Tuning a minibinder against TTC28

The target is TTC28 from Branchiostoma lanceolatum, possibly a single domain of it.

Target sequence: MHRKQLHSPRTAIQYYEQHLALARQLMDRHEEGLAYNNLGLAHYEMGEYETALEWHQKHLKMSQESGDKTAQITAHQNIAASYGALGKLDLARSHYQSAMTIAMETGDKQEQEDIARSLGKLQ

Starting binder: MNFRELFGPESDEPFTDEDKADALEFVKRQRRLDPSITIAEAYAIWLERRRERREREARERRGA

Predicted starting complex, target first:
């Protein structure tokens, strides 16, 4: 229990940077996208929101190129959360709306409810 | 995942080029032996084995 709560975001970044390097060397675009997402989340946890945005934008671009709608929803939500933390509420709202549009296209009602909750918190 | 256990108390040494090459070859071998294993999973195994080796070597230096 306590061990799960003792890991540091900096150690996670080291792991995901090597994971990214391996995914690129092995030409595994799916795992490359996962590494982008996890790097963005780790930087967000450290309060490095501009850096988190850069990683999540790479994740979005890759998910758009691959047509992975689930990854696109995730990337938009994380971009929106990062803009929200930066106080750029119009940009955050725009990205949550993009995620909602995609979630409606896929019919994922749980994701729609989660996105609506996030939009409501922005006010 | 418990990154502190994988890297040890402090990850104060950067991976050498030899470490990086060893990790790559290990991941390639694991994926050949188990096609369902992800790169992330195989890399985590490599990290754990590296941590155990470093701890064993440190104990041997203190106990010798």
């Amino acid at each position: 229990m306590h061990r799960k709560q003792l890991h540091s975001p900096r150690t996670a970044i080291q792991y995901y940077e090597q994971h990214l390097a391996l995914a690129r060397q092995l030409m595994d675009r799916h795992e490359e996208g996962l590494a982008y997402n996890n790097l963005g989340l780790a930087h967000y946890e450290m309060g490095e929101y501009e850096t988190a945005l850069e990683w999540h934008q790479k994740h979005l671009k890759m998910s758009q190129e691959s047509g992975d709608k689930t990854a696109q929803i995730t990337a938009h939500q994380n971009i929106a959360a990062s803009y929200g933390a930066l106080g750029k509420l119009d940009l955050a709202r725009s990205h949550y709306q993009s995620a909602m549009t995609i979630a409606m296209e896929t019919g994922d009602k749980q994701e729609q409810e989660d996105i609506a909750r996030s939009l409501g918190k922005l006010q | 995942m418990n990154f502190r256990e994988l890297f040890g108390p402090e990850s104060d040494e950067p991976f050498t080029d030899e470490d990086k090459a060893d990790a790559l070859e290990f991941v390639k071998r694991q994926r050949r032996l188990d096609p369902s294993i992800t790169i992330a999973e195989a890399y985590a195994i490599w990290l754990e084995r590296r941590r155990e080796r470093r701890e064993r070597e440190a104990r041997e230096r203190r106990g010798a």

All structures and outcomes here are computed predictions, untested by experiment.

1. Q: Should we expect R4I to boost binding? A: Yes, a boost is predicted. In a binder loop, R4 grazes target L6, H7 and T11, while I4 grazes only H7. The pose shifts: binder D12 gains a hydrogen bond to target T11, and binder F15 and Y43 settle against target Y15 and H19, respectively. Binder I39 leaves H19, and binder A40 loses its backbone hydrogen bond to Y15. The benefit may come from this resettling. R4I joins the baseline, the best design so far.

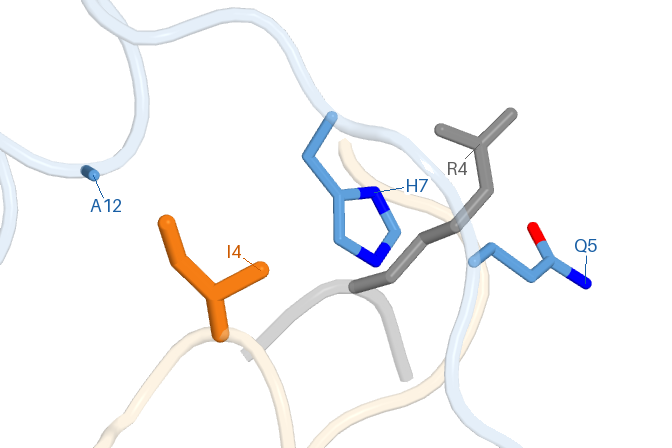
R4I near target Q5, H7 and A12, with the old side chain gray, the new one orange and target residues blue. Here and below, any dashes link polar atoms that lie close in one sampled model; some don't hold up in repeat predictions, and the text doesn't count them.

2. Q: Is F3Y a downgrade from the baseline? A: Yes, a predicted downgrade. This loop residue goes from brushing target H19 to brushing target E45. The pose moves, separating binder F15 and Y43 from target Y15 and H19. The added polar hydroxyl may suit this spot poorly.

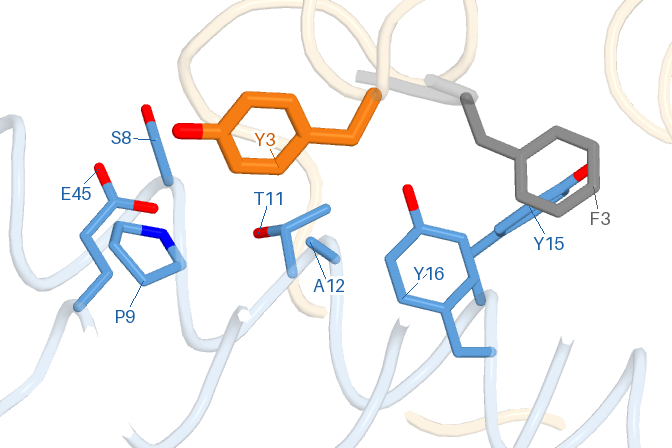
F3Y with target S8, P9, T11, A12, Y15, Y16 and E45.

3. Q: Does the P9Y candidate retain less affinity than the baseline? A: Yes, it is modelled to retain less. Tyrosine rests against target H7, which proline hardly reaches, so contacts do not explain the decline. Perhaps the binder loop needs proline's rigidity.

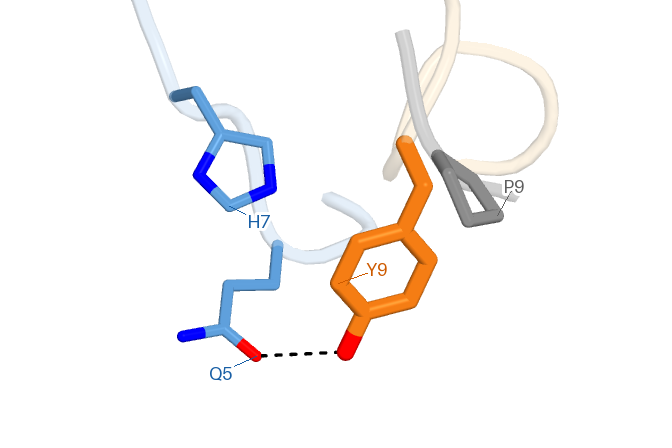
P9Y beside target Q5 and H7.

4. Q: Is R31A likely to strengthen binding? A: No, expect a large decline. R31, in the binder's first helix, forms a salt bridge with target D28, whereas alanine makes no lasting target contact. The cost could reflect lost charge, lost bulk or both.

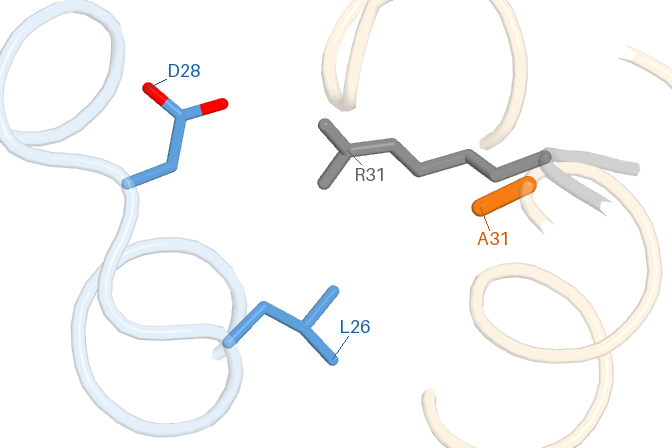
R31A beside target L26 and D28.

5. Q: Should L6Q count as a step down? A: Yes, a computed step down. Neither residue at this loop position touches the target consistently. Binder I39 regains target H19, but binder F15 and Y43 lose target Y15 and H19. Leucine may help indirectly, by supporting the binder's shape.

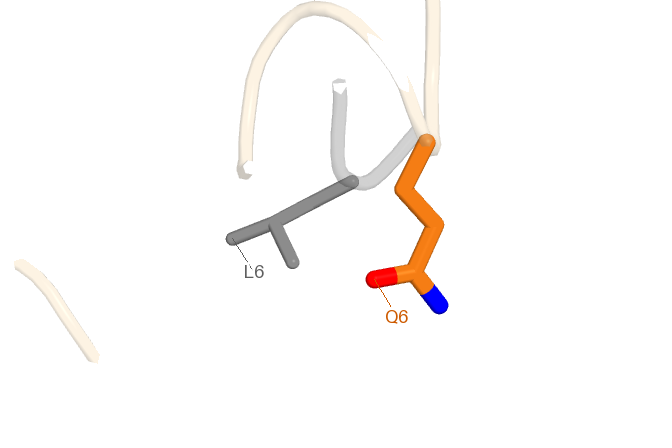
L6Q, with no target residue near enough to draw.

6. Q: Does Y43F leave the binder with less affinity? A: No, it is predicted to hold more. In the second helix, F43 keeps tyrosine's packing against target Y15, Q18 and L22, but gives up target H19 and a hydrogen bond to Y15's backbone. Binder I39 takes over at H19. Burying a hydroxyl here may cost more than its bond repays. The baseline now carries R4I and Y43F.

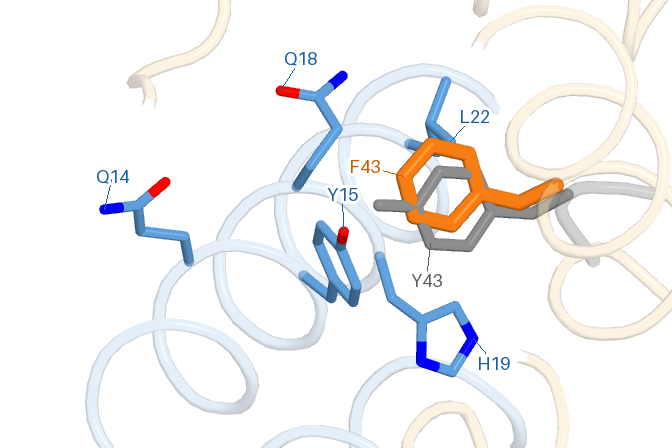
Y43F among target Q14, Y15, Q18, H19 and L22.

7. Q: Should we expect F43I to improve binding? A: No, expect a steep decline. F43 lies against target Y15, Q18 and L22, but with isoleucine no reliable pose emerges. Being hydrophobic seems insufficient: this patch probably needs a broad, flat ring.

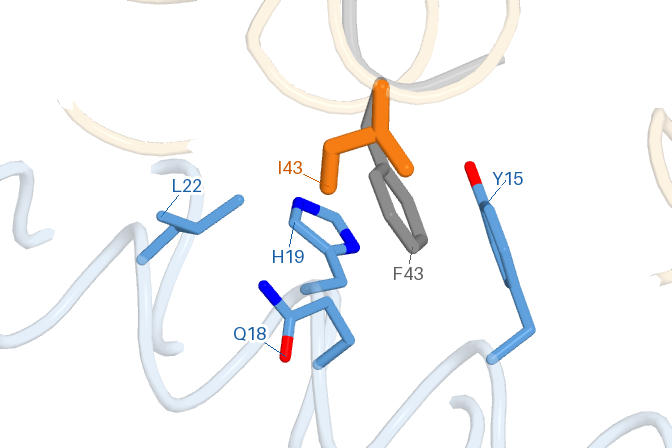
F43I with target Y15, Q18, H19 and L22.

8. Q: Would I39M be a downgrade? A: Yes, a large predicted downgrade. I39, in the second helix, nestles among target H19, L22, A23, L26, D28 and E31. Methionine keeps all but D28, yet the backbone hydrogen bonds from binder positions 39 and 40 to target E31 vanish, as does binder A40's contact with H19. Compact, branched isoleucine may seat the backbone better than a long, flexible chain.

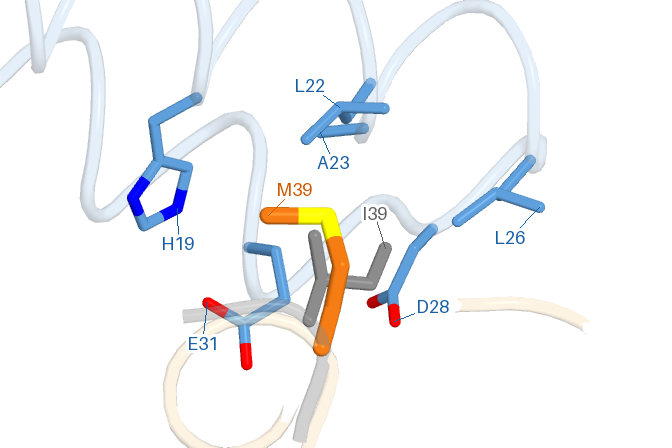
I39M among target H19, L22, A23, L26, D28 and E31.

9. Q: Does the R31L candidate hold less affinity? A: No, about the same is predicted. The salt bridge to target D28 disappears, and leucine only skims target L26. Binder F43 picks up target H19, while binder I39 loses both H19 and target A23. Compared with alanine, this suggests that side-chain bulk matters more here than charge. The baseline keeps R31.

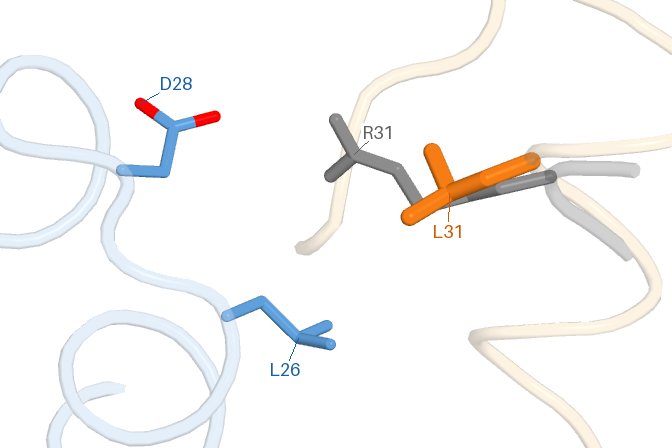
R31L beside target L26 and D28.

10. Q: Is a binding boost likely from G8Y? A: No, expect a decline. Glycine lightly touches target H7, whereas tyrosine makes a backbone hydrogen bond to target R3. The pose shifts, and binder F3 loses target Y16. The loop may depend on glycine's backbone freedom.

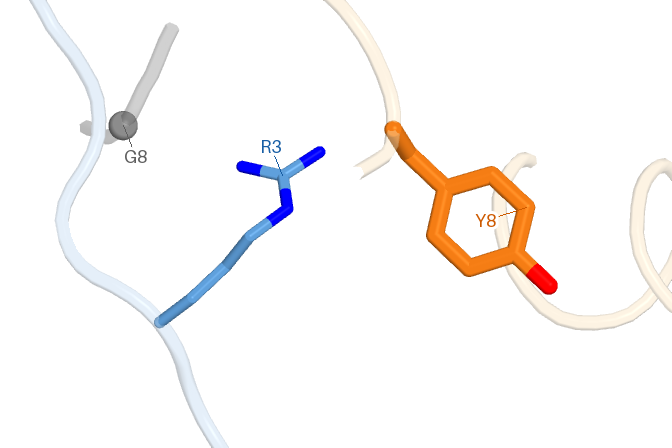
G8Y near target R3.

11. Q: Should we consider I39N a step down? A: Yes, a big one in the prediction. Isoleucine's contacts, running from target H19 to E31, give way to an uncertain pose. Asparagine is similar in size but polar, probably a poor match for a pocket lined by target L22, A23 and L26.

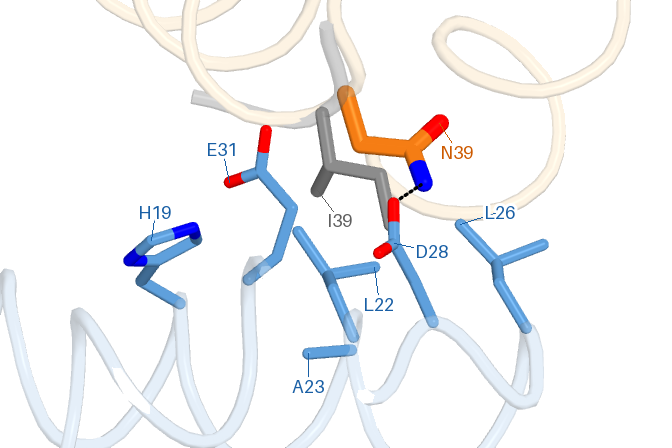
I39N with target H19, L22, A23, L26, D28 and E31.

12. Q: Does the F15W candidate retain less affinity? A: Yes, it is expected to retain far less. From its loop, F15 leans on target Q14, Y15 and Q18. Tryptophan keeps only Q18, although binder F3 gains target T11. The double ring may be too large to lie in the same place.

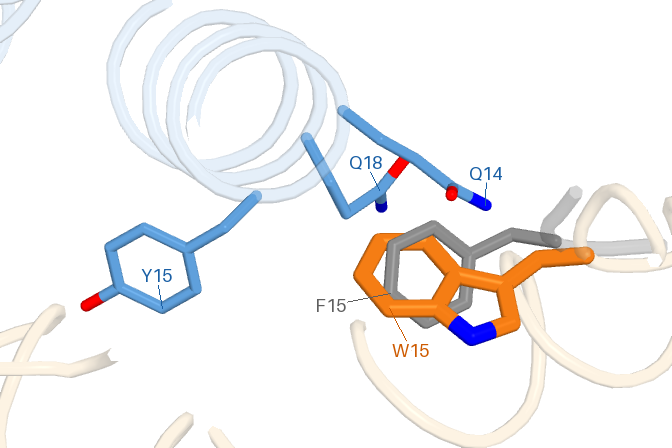
F15W beside target Q14, Y15 and Q18.

13. Q: Should we expect tighter binding from P14G? A: No, expect it to weaken. Both loop residues merely brush target Q14, so contacts offer no explanation. Glycine may loosen the backbone that positions neighboring binder F15.

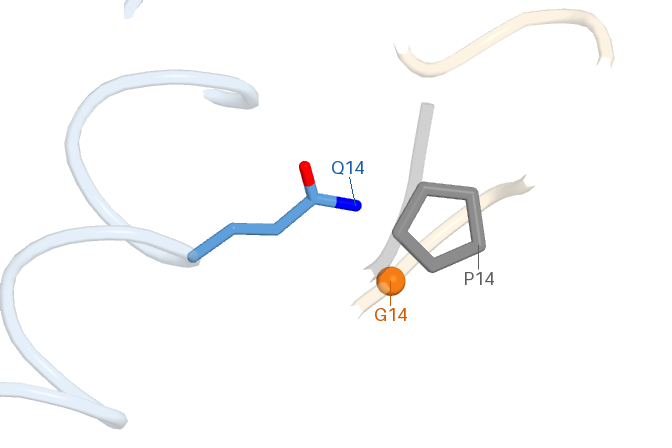
P14G near target Q14.

14. Q: Is F3I a downgrade? A: No, it is modelled as a lateral move. In the current baseline, F3 sits against target Y15, Y16 and H19, and isoleucine keeps the last two. Taken with F3Y, this suggests that a nonpolar side chain matters more than a ring. F3 stays.

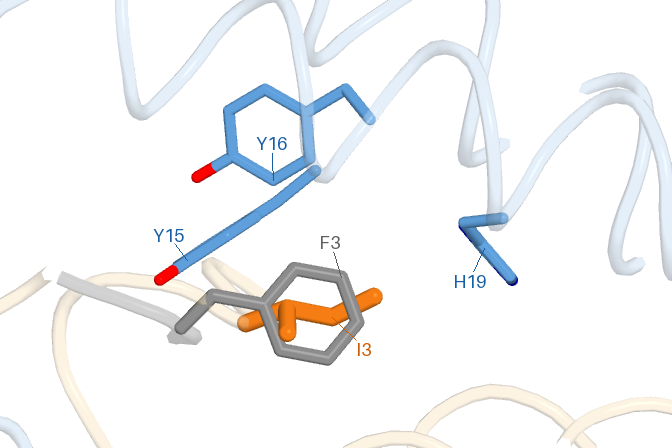
F3I beside target Y15, Y16 and H19.

15. Q: Does V27Y leave less affinity than the baseline has? A: Yes, much less is predicted. V27, in the first helix, only just reaches target L22 and L26, and with tyrosine the binder finds no dependable pose. The gap is probably too narrow for so large a side chain.

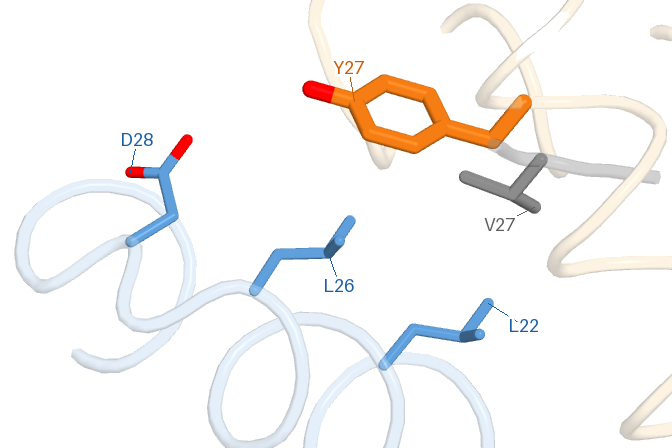
V27Y with target L22, L26 and D28.

16. Q: Is L24V likely to boost binding? A: No, expect a sharp decline. L24, also in the first helix, spans target L22, Q25 and L26, while valine reaches only L22. Binder V27 closes on L26, but binder I39 loses target H19. Leucine's extra length appears necessary to cover this surface.

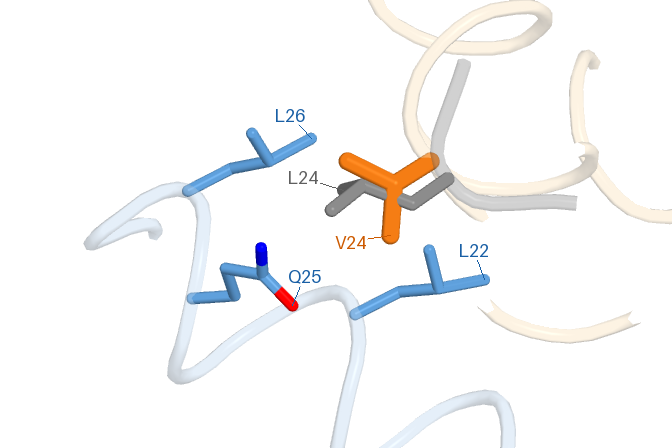
L24V beside target L22, Q25 and L26.

17. Q: Should K20N count as a downgrade? A: Yes, a large computed downgrade. This first-helix residue trades packing against target Q18 for a hydrogen bond to it. Lysine's long carbon chain may be worth more than that bond, and asparagine also tends to destabilize helices.

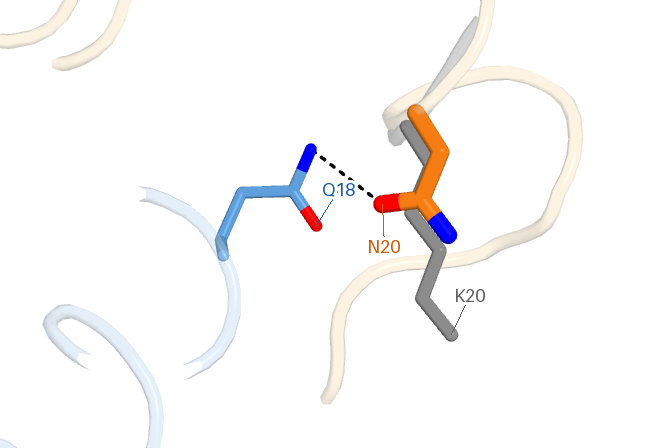
K20N beside target Q18.

18. Q: Does the V27A candidate retain less affinity? A: Yes, it is predicted to retain less. Alanine keeps a faint touch on target L26 but loses the one on target L22. With tyrosine apparently too large and alanine too small, valine seems to fill a modest space.

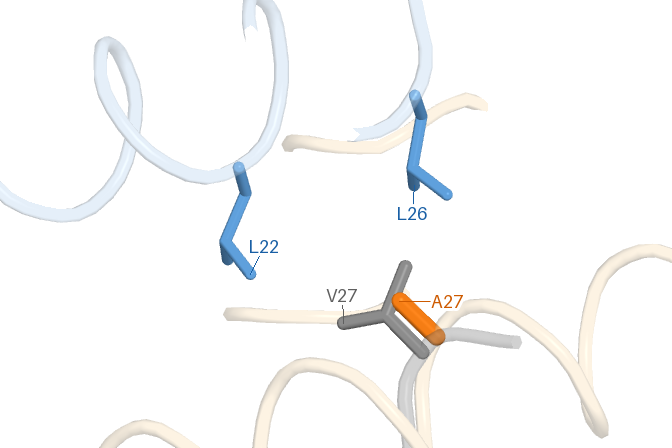
V27A near target L22 and L26.

The best design overall carries just R4I and Y43F. It is predicted to bind far better than the starting binder, and its interface is modelled with confidence.

Final binder: MNFIELFGPESDEPFTDEDKADALEFVKRQRRLDPSITIAEAFAIWLERRRERREREARERRGA

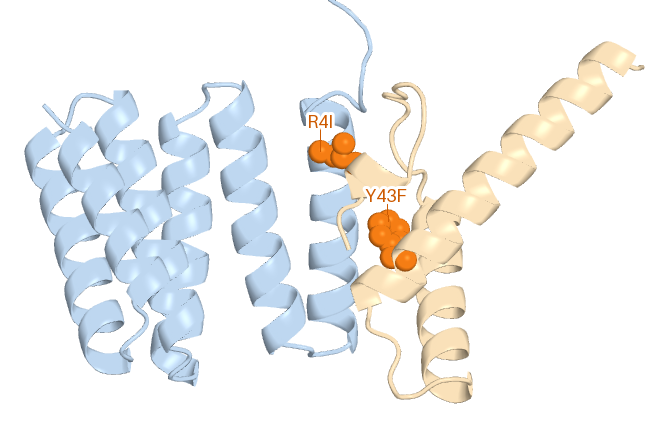
The final complex, with the target pale blue, the binder pale orange and the mutated side chains I4 and F43 as orange spheres.

What does this target want from a binder? The predictions favor closely fitted, mostly nonpolar side chains along the target helix from Y15 to L26. Binder I39 fills the pocket around target L22, A23 and L26, while the backbone at binder positions 39 and 40 hydrogen-bonds to target E31. Phenylalanines at binder positions 15 and 43 cover target Y15 and Q18. On the binder's first helix, the predictions favor lysine at 20, leucine at 24, valine at 27 and a sizeable residue at 31, where the salt bridge to target D28 appears optional. In the binder's opening loop, they favor phenylalanine or isoleucine at 3 and isoleucine at 4.

They disfavor hydroxyl-bearing rings at binder positions 3 and 43, losing the ring at 43, a polar or flexible replacement at 39, larger residues at 15 and 27, and shortening 20, 24 or 27. Binder L6, G8, P9 and P14 also appear best kept, despite little contact with the target. A new hydrogen bond seems a poor trade when it costs good packing.